# Refining a nanobody against the dGTP triphosphohydrolase inhibitor

The nanobody covers a patch of its target, the dGTP triphosphohydrolase inhibitor, where a strand lies beside a helix and charged side chains mix with hydrophobic ones.

Target sequence: MGRLYSGNLAAYKDAIKRLREDHSVDVVVETYRREDYAQRRWVAGETLRVVLRNGVELTSKRFEQSDEDVRCNAQTEWLRKVHSDLKHWK

Starting nanobody: EVQLQASGGGLVQAGGSLRLSCAASGRTASIYAMAWFRQAPGKEREFVTAIIWSDGSTSYTDSVKGRFTISRDNAKNTVYLEMNSLKPEDTAVYYCATSIERNSPSVFFEASYDYWGQGTQVTVSS

Co-folded model of the target and the binder:
Amino acid sequence: MGRLYSGNLAAYKDAIKRLREDHSVDVVVETYRREDYAQRRWVAGETLRVVLRNGVELTSKRFEQSDEDVRCNAQTEWLRKVHSDLKHWK
Amino acid sequence: EVQLQASGGGLVQAGGSLRLSCAASGRTASIYAMAWFRQAPGKEREFVTAIIWSDGSTSYTDSVKGRFTISRDNAKNTVYLEMNSLKPEDTAVYYCATSIERNSPSVFFEASYDYWGQGTQVTVSS
């Protein structure tokens, strides 16, 4: 994982940090694997969950891009959209 | 994979009514929810209403409750927005959006929606 693409990883970590600091939420990253019966293979992925401090989940999304840099960028873009949504969600 | 076509906008006087339509085409079998958002000039886009496809449950932003009604036609993969008692502050471009394959989406968040239409203009004159 990751240090080779340090600029993308830094943007990802910053997006998480901004959510935690600006909106008092946490971001939980959960890895998983599932069977893809159509392609007869296992798929690895990550679920990002944005949660309130009391544990209530506000939103989540699964990311299954196999290329780590592509996945990191997709996750960062999604986290930025969540940050924007939370700005208006009070 | 999913294309959305919104229509039905126009110019109407305050107190009037309009009905918007949003038809989904393409790979529509995985639709979880459909929603309307709106963007007034110079403002950020905001949530208006949503309907969850499986059970028909609906959500509305407070400023439109009692005036707007979202409904669906499952056979046509189409949602409608009935807008009554329109006010000048309802003036905006109205966008429909659809969410697919979500584990736990918040229907209020733009981040929950994967595909967006190009919008239809609603103008309410005083």

Nothing here is measured: structures and binding outcomes are all computed. Residues are numbered sequentially along each chain, not by an antibody scheme.

The binder starts out engaging mainly through its CDR3 loop. Its Phe109 rests against target Leu58, Thr59, Asp85, Leu86 and Trp89, its Glu110 and Ala111 meet the helix, and its Asp114 pairs with target Lys61. Framework Glu44 reaches target Lys87 and His88. Each step mutates the current lead, the best design so far.

## Step 1

How do R102M and P105G together affect binding? Favourably: predicted binding improves, and both are kept.

Binder Arg102 has no stable contact, whereas Met102 grazes target Arg62 and Glu64. Position 105 brushes target Leu58 and Thr59 before and after. Removing a positive charge near Arg62 may help, as may freeing the backbone from proline's ring, but this step cannot separate the two.

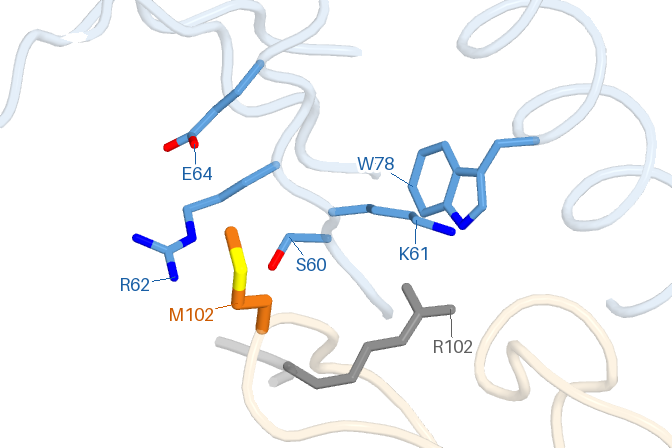
R102M near target Arg62 and Glu64, with the old side chain gray, the new one orange and target residues blue. These views use one predicted model apiece and draw its polar contacts as dashes; the text follows the consensus of the predictions, so the two can differ.

## Step 2

What is the expected outcome of S104L with D114N? Probably much weaker binding, so the current lead stays.

Binder Ser104 makes a backbone hydrogen bond with target Thr59, and Asp114 a salt bridge with target Lys61. The variant cannot be placed reliably. Neutral asparagine cannot sustain a salt bridge, which is a plausible cause, though leucine may contribute.

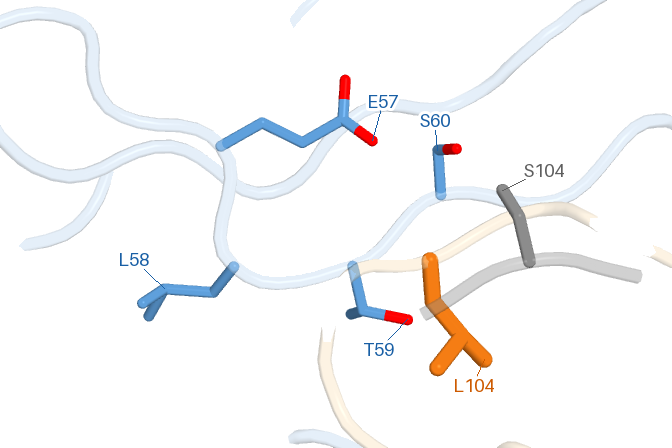
S104L, laid onto the earlier pose, near target Leu58, Thr59 and Ser60.

## Step 3

Does S112N weaken binding? Yes, it is predicted to, and it is dropped.

Binder Ser112 only skims target Thr59, yet the variant has no dependable binding geometry. So faint a contact does not explain the loss; perhaps the larger amide lacks room.

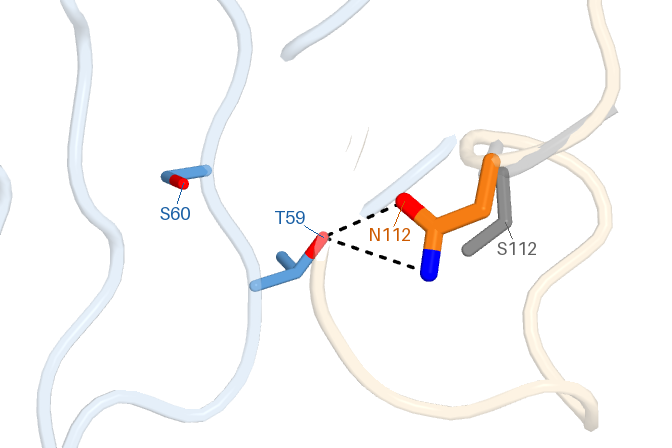
S112N beside target Thr59 and Ser60.

## Step 4

Does the variant with N103S and S104R bind more tightly or more loosely than the current lead? More tightly, by prediction, and it becomes the current lead.

Binder position 103 stays in light contact with target Ser60 and Lys61. Arg104 keeps the hydrogen bond with target Thr59 and adds a backbone-to-backbone bond with Ser60. That bond does not use arginine's charge, so the pair may work by aligning the loop along the strand.

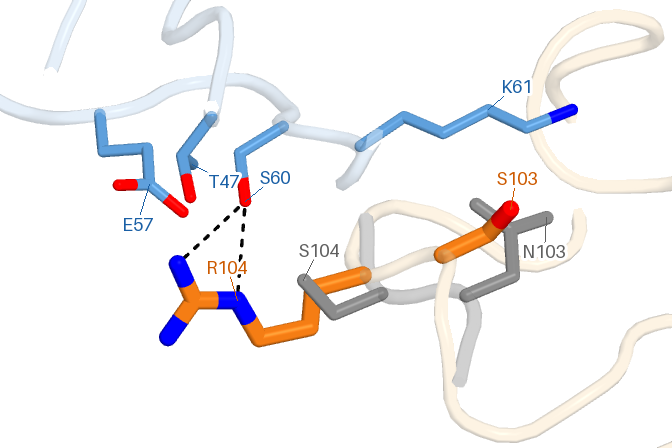
S104R and N103S with target Thr47, Glu57, Ser60 and Lys61.

## Step 5

What effect do R104P and D114Q have? A very unfavourable one: modelled binding suffers greatly, and neither is kept.

No trustworthy pose emerges. Proline lacks the backbone amide hydrogen and may disrupt binder Arg104's bonds with target Thr59 and Ser60, while glutamine removes the charge facing target Lys61. Either could matter.

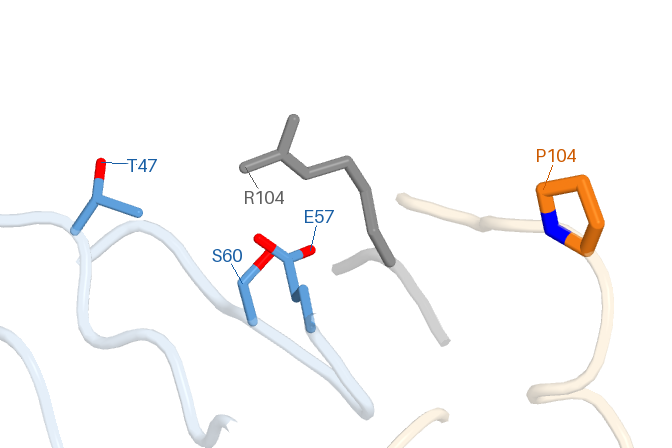
R104P, laid onto the earlier pose, with target Thr47, Glu57 and Ser60.

## Step 6

What should we expect from R27M with F108G? Probably diminished binding, so both are discarded.

Binder position 27, in CDR1, has no lasting target contact either way. Phe108 lightly touches target Asp85 and Trp89, while glycine reaches only Asp85. Elsewhere, binder Ser103 gains contact with target Lys61, but binder Ala111 loses its packing against target Trp78. Glycine may loosen the loop, although R27M cannot be excluded.

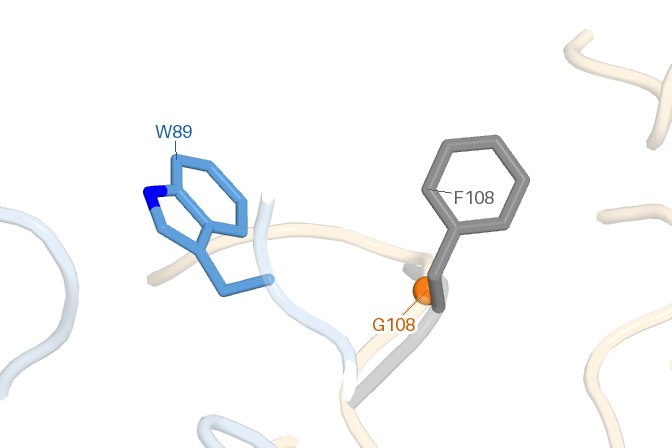
F108G beside target Trp89.

## Step 7

Do S112D and D114W weaken binding? Yes, severely in the prediction, and the current lead stands.

The variant's placement is uncertain. Tryptophan cannot replace binder Asp114's salt bridge with target Lys61, and Asp112 brings a charge where serine grazes target Thr59. Both changes may be costly.

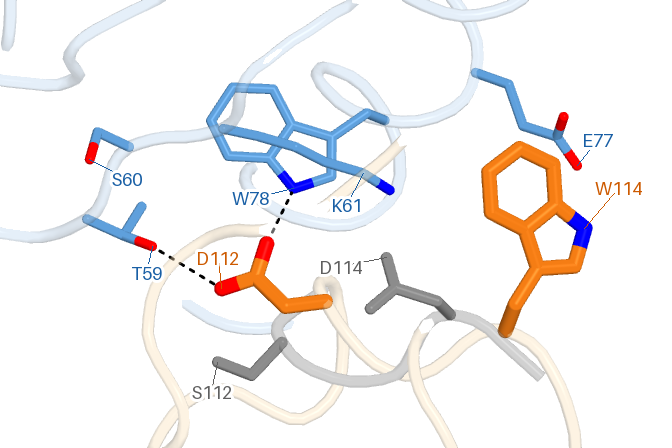
S112D and D114W with target Thr59, Lys61, Glu77 and Trp78.

## Step 8

Is binding tighter or looser with R104Y and A111I? Far looser, as computed, so neither is retained.

Binder Ala111 nestles against target Trp78, Lys81 and Val82, with backbone hydrogen bonds to Trp78 and Asp85. The variant finds no convincing pose. Branched isoleucine probably crowds the helix, though tyrosine might also disturb position 104's bonds to the strand.

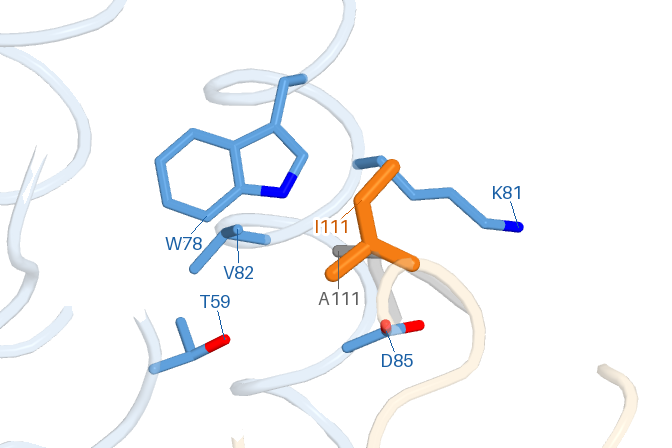
A111I among target Trp78, Lys81, Val82 and Asp85.

## Step 9

How would you characterise E110L with A111G? As strongly unfavourable for predicted binding; both are dropped.

Binder Glu110 and Ala111 each make a backbone hydrogen bond with target Asp85, and the variant cannot be positioned with confidence. Glycine removes the methyl group that fits against the helix and adds flexibility, but leucine's share of the loss is unknown.

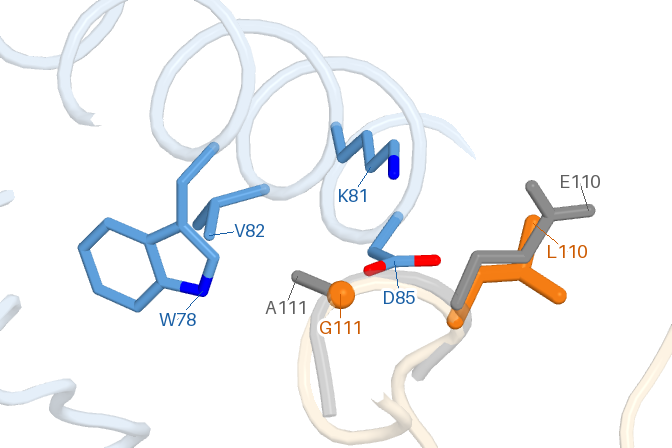
A111G and E110L with target Trp78, Lys81, Val82 and Asp85.

## Step 10

What is the expected outcome of S106P? Probably improved binding, and the mutation joins the current lead.

Binder Ser106 lies against target Trp89, whereas proline settles on target Leu58. Binder Phe108 gains a backbone hydrogen bond with Trp89, and Phe109 trades contact with target Thr59 for Leu58. Proline's nonpolar ring suits leucine, and its rigidity may hold the loop in a useful shape.

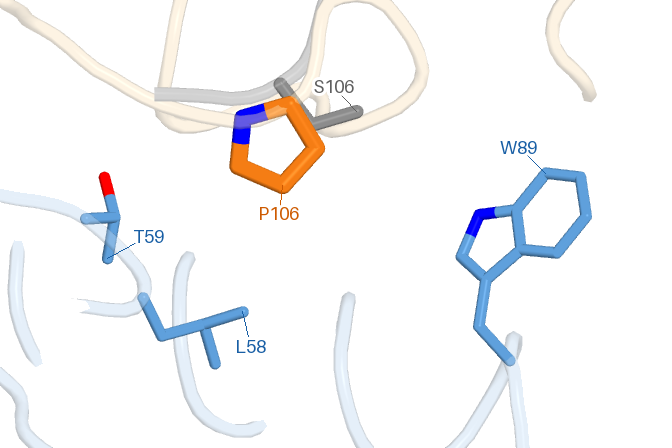
S106P with target Leu58, Thr59 and Trp89.

## Step 11

Do G105T and F109T weaken binding? Yes, the predicted loss is large, and both are rejected.

Binder Phe109 spans strand and helix, contacting target Leu58, Asp85, Leu86 and Trp89. The variant has no reliable pose. Threonine is probably too small and polar for this largely hydrophobic site, and it may also restrict the loop at position 105.

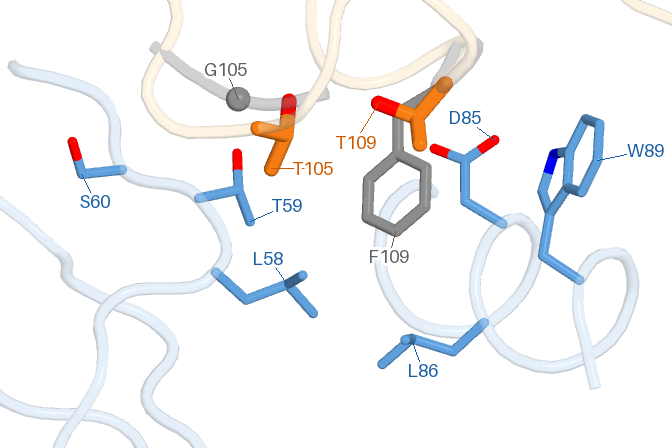
F109T and G105T, laid onto the earlier pose, with target Leu58, Asp85, Leu86 and Trp89.

## Step 12

Do M102K and A111W make binding tighter or looser? Much looser in the model, so the current lead remains.

By now binder Met102 lies against target Arg62 and Glu64 and pairs its backbone with Arg62. The variant's geometry is unresolved. Lysine may be repelled by Arg62, and tryptophan seems far too large for alanine's place against target Lys81 and Val82.

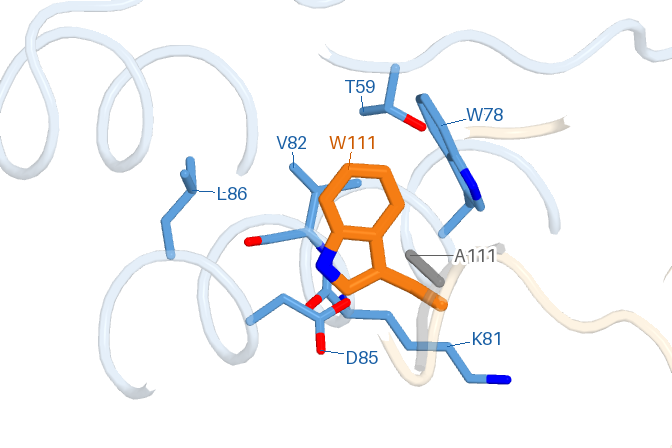
A111W, laid onto the earlier pose, among target Trp78, Lys81, Val82 and Asp85.

## Step 13

How does G105P affect binding? Unfavourably: predicted binding suffers, and glycine stays.

Restoring proline keeps the light touch on target Thr59 but not on Leu58. Binder Arg104 also loses its backbone bond with target Ser60, Phe108 its bond with target Trp89, and Phe109 its contact with Leu58. Glycine apparently permits a loop shape that serves its neighbours.

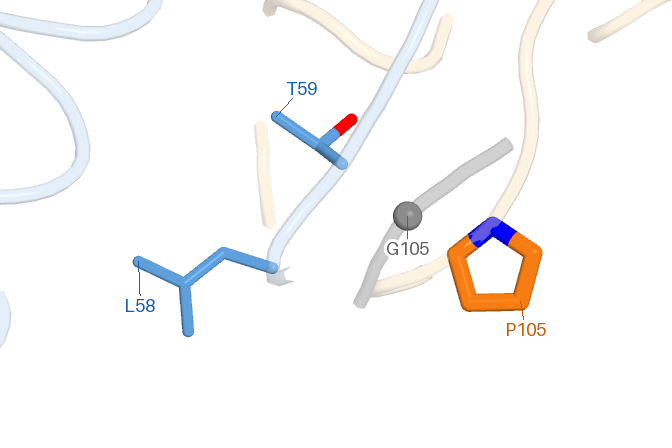
G105P beside target Leu58 and Thr59.

## Step 14

What outcome is expected for F108I? Probably unchanged binding, and the current lead keeps phenylalanine.

Binder Phe108 leans on target Trp89 and makes a backbone hydrogen bond with it, while isoleucine only brushes target Asp85 and Trp89. Those closer contacts seem dispensable.

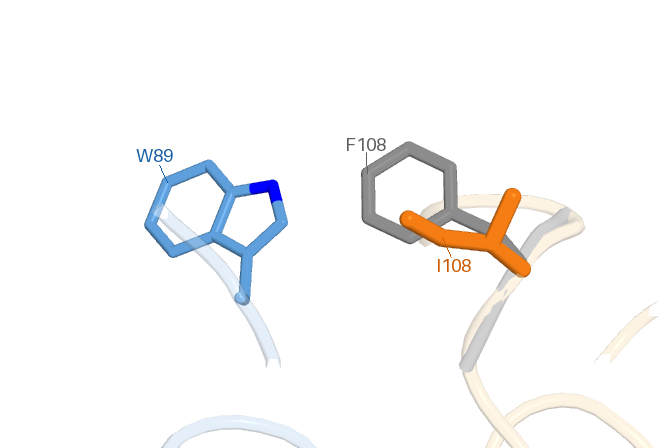
F108I beside target Trp89.

## Step 15

Do M102P and R104P weaken binding? Yes, according to the prediction, and neither is carried forward.

Binder Pro102 loses hold of target Arg62 and Glu64. Pro104 rests on target Thr59 and Ser60 without the former hydrogen bonds. Binder Phe108 loses its bond with target Trp89, although framework Glu44 gains contact with target His88. Lost strand pairing is the likely cost. A pose survives R104P here, hinting that D114Q matters in step 5.

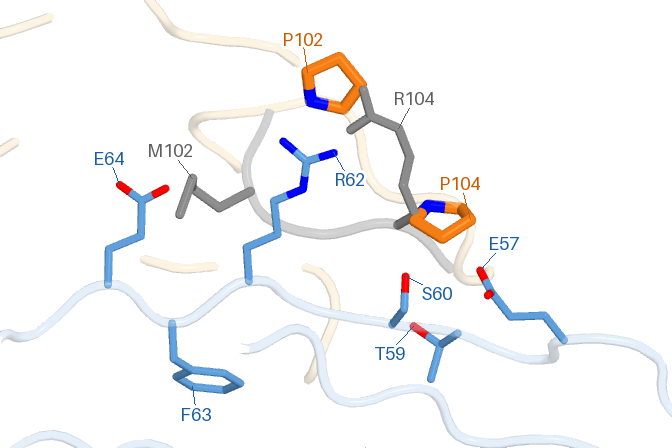
R104P and M102P with target Thr59, Ser60, Arg62 and Glu64.

## Step 16

Does the P106K variant bind more tightly or more loosely? More loosely, as modelled, so proline stays.

Like the earlier serine, binder Lys106 contacts target Trp89 instead of Leu58. Binder Phe108 loses its bond with Trp89, and Phe109 shifts from Leu58 back to target Thr59. This reversal of step 10 suggests that proline organises the loop.

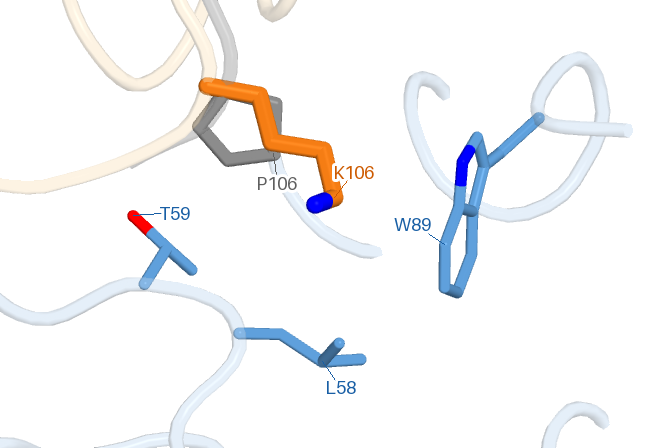
P106K with target Leu58, Thr59 and Trp89.

## What this target wants

The best design comes from step 10 and carries R102M, N103S, S104R, P105G and S106P. It is predicted to bind far better than the start, with moderate confidence in the modelled interface.

Final nanobody: EVQLQASGGGLVQAGGSLRLSCAASGRTASIYAMAWFRQAPGKEREFVTAIIWSDGSTSYTDSVKGRFTISRDNAKNTVYLEMNSLKPEDTAVYYCATSIEMSRGPVFFEASYDYWGQGTQVTVSS

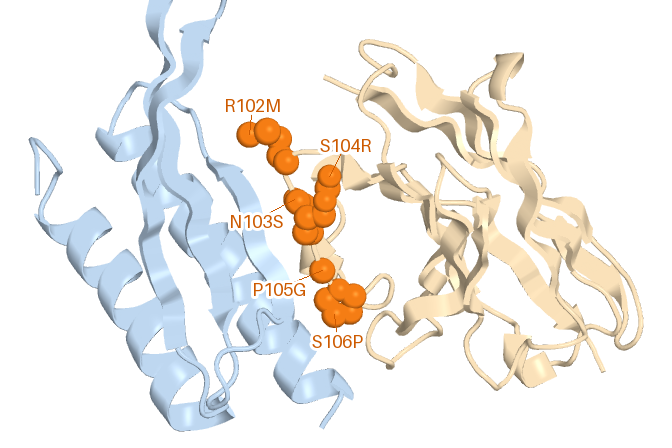
The final complex, with the target pale blue, the binder pale orange and side chains that differ from the start as orange spheres.

The predictions favour a CDR3 that pairs with the target strand through the backbones of Met102 and Arg104, followed by flexible Gly105 and rigid Pro106 against target Leu58. They also favour keeping a large hydrophobic ring at 109 between strand and helix, small Ala111 against the helix beside Glu110, and a negative charge at 114 facing target Lys61, though these positions are tested only in paired mutations. Position 108 accepts phenylalanine or isoleucine.

They disfavour proline at 105, lysine at 106 and asparagine at 112, along with combinations that put proline at 102 or 104, shrink Phe109, resize Ala111 or remove Asp114's charge.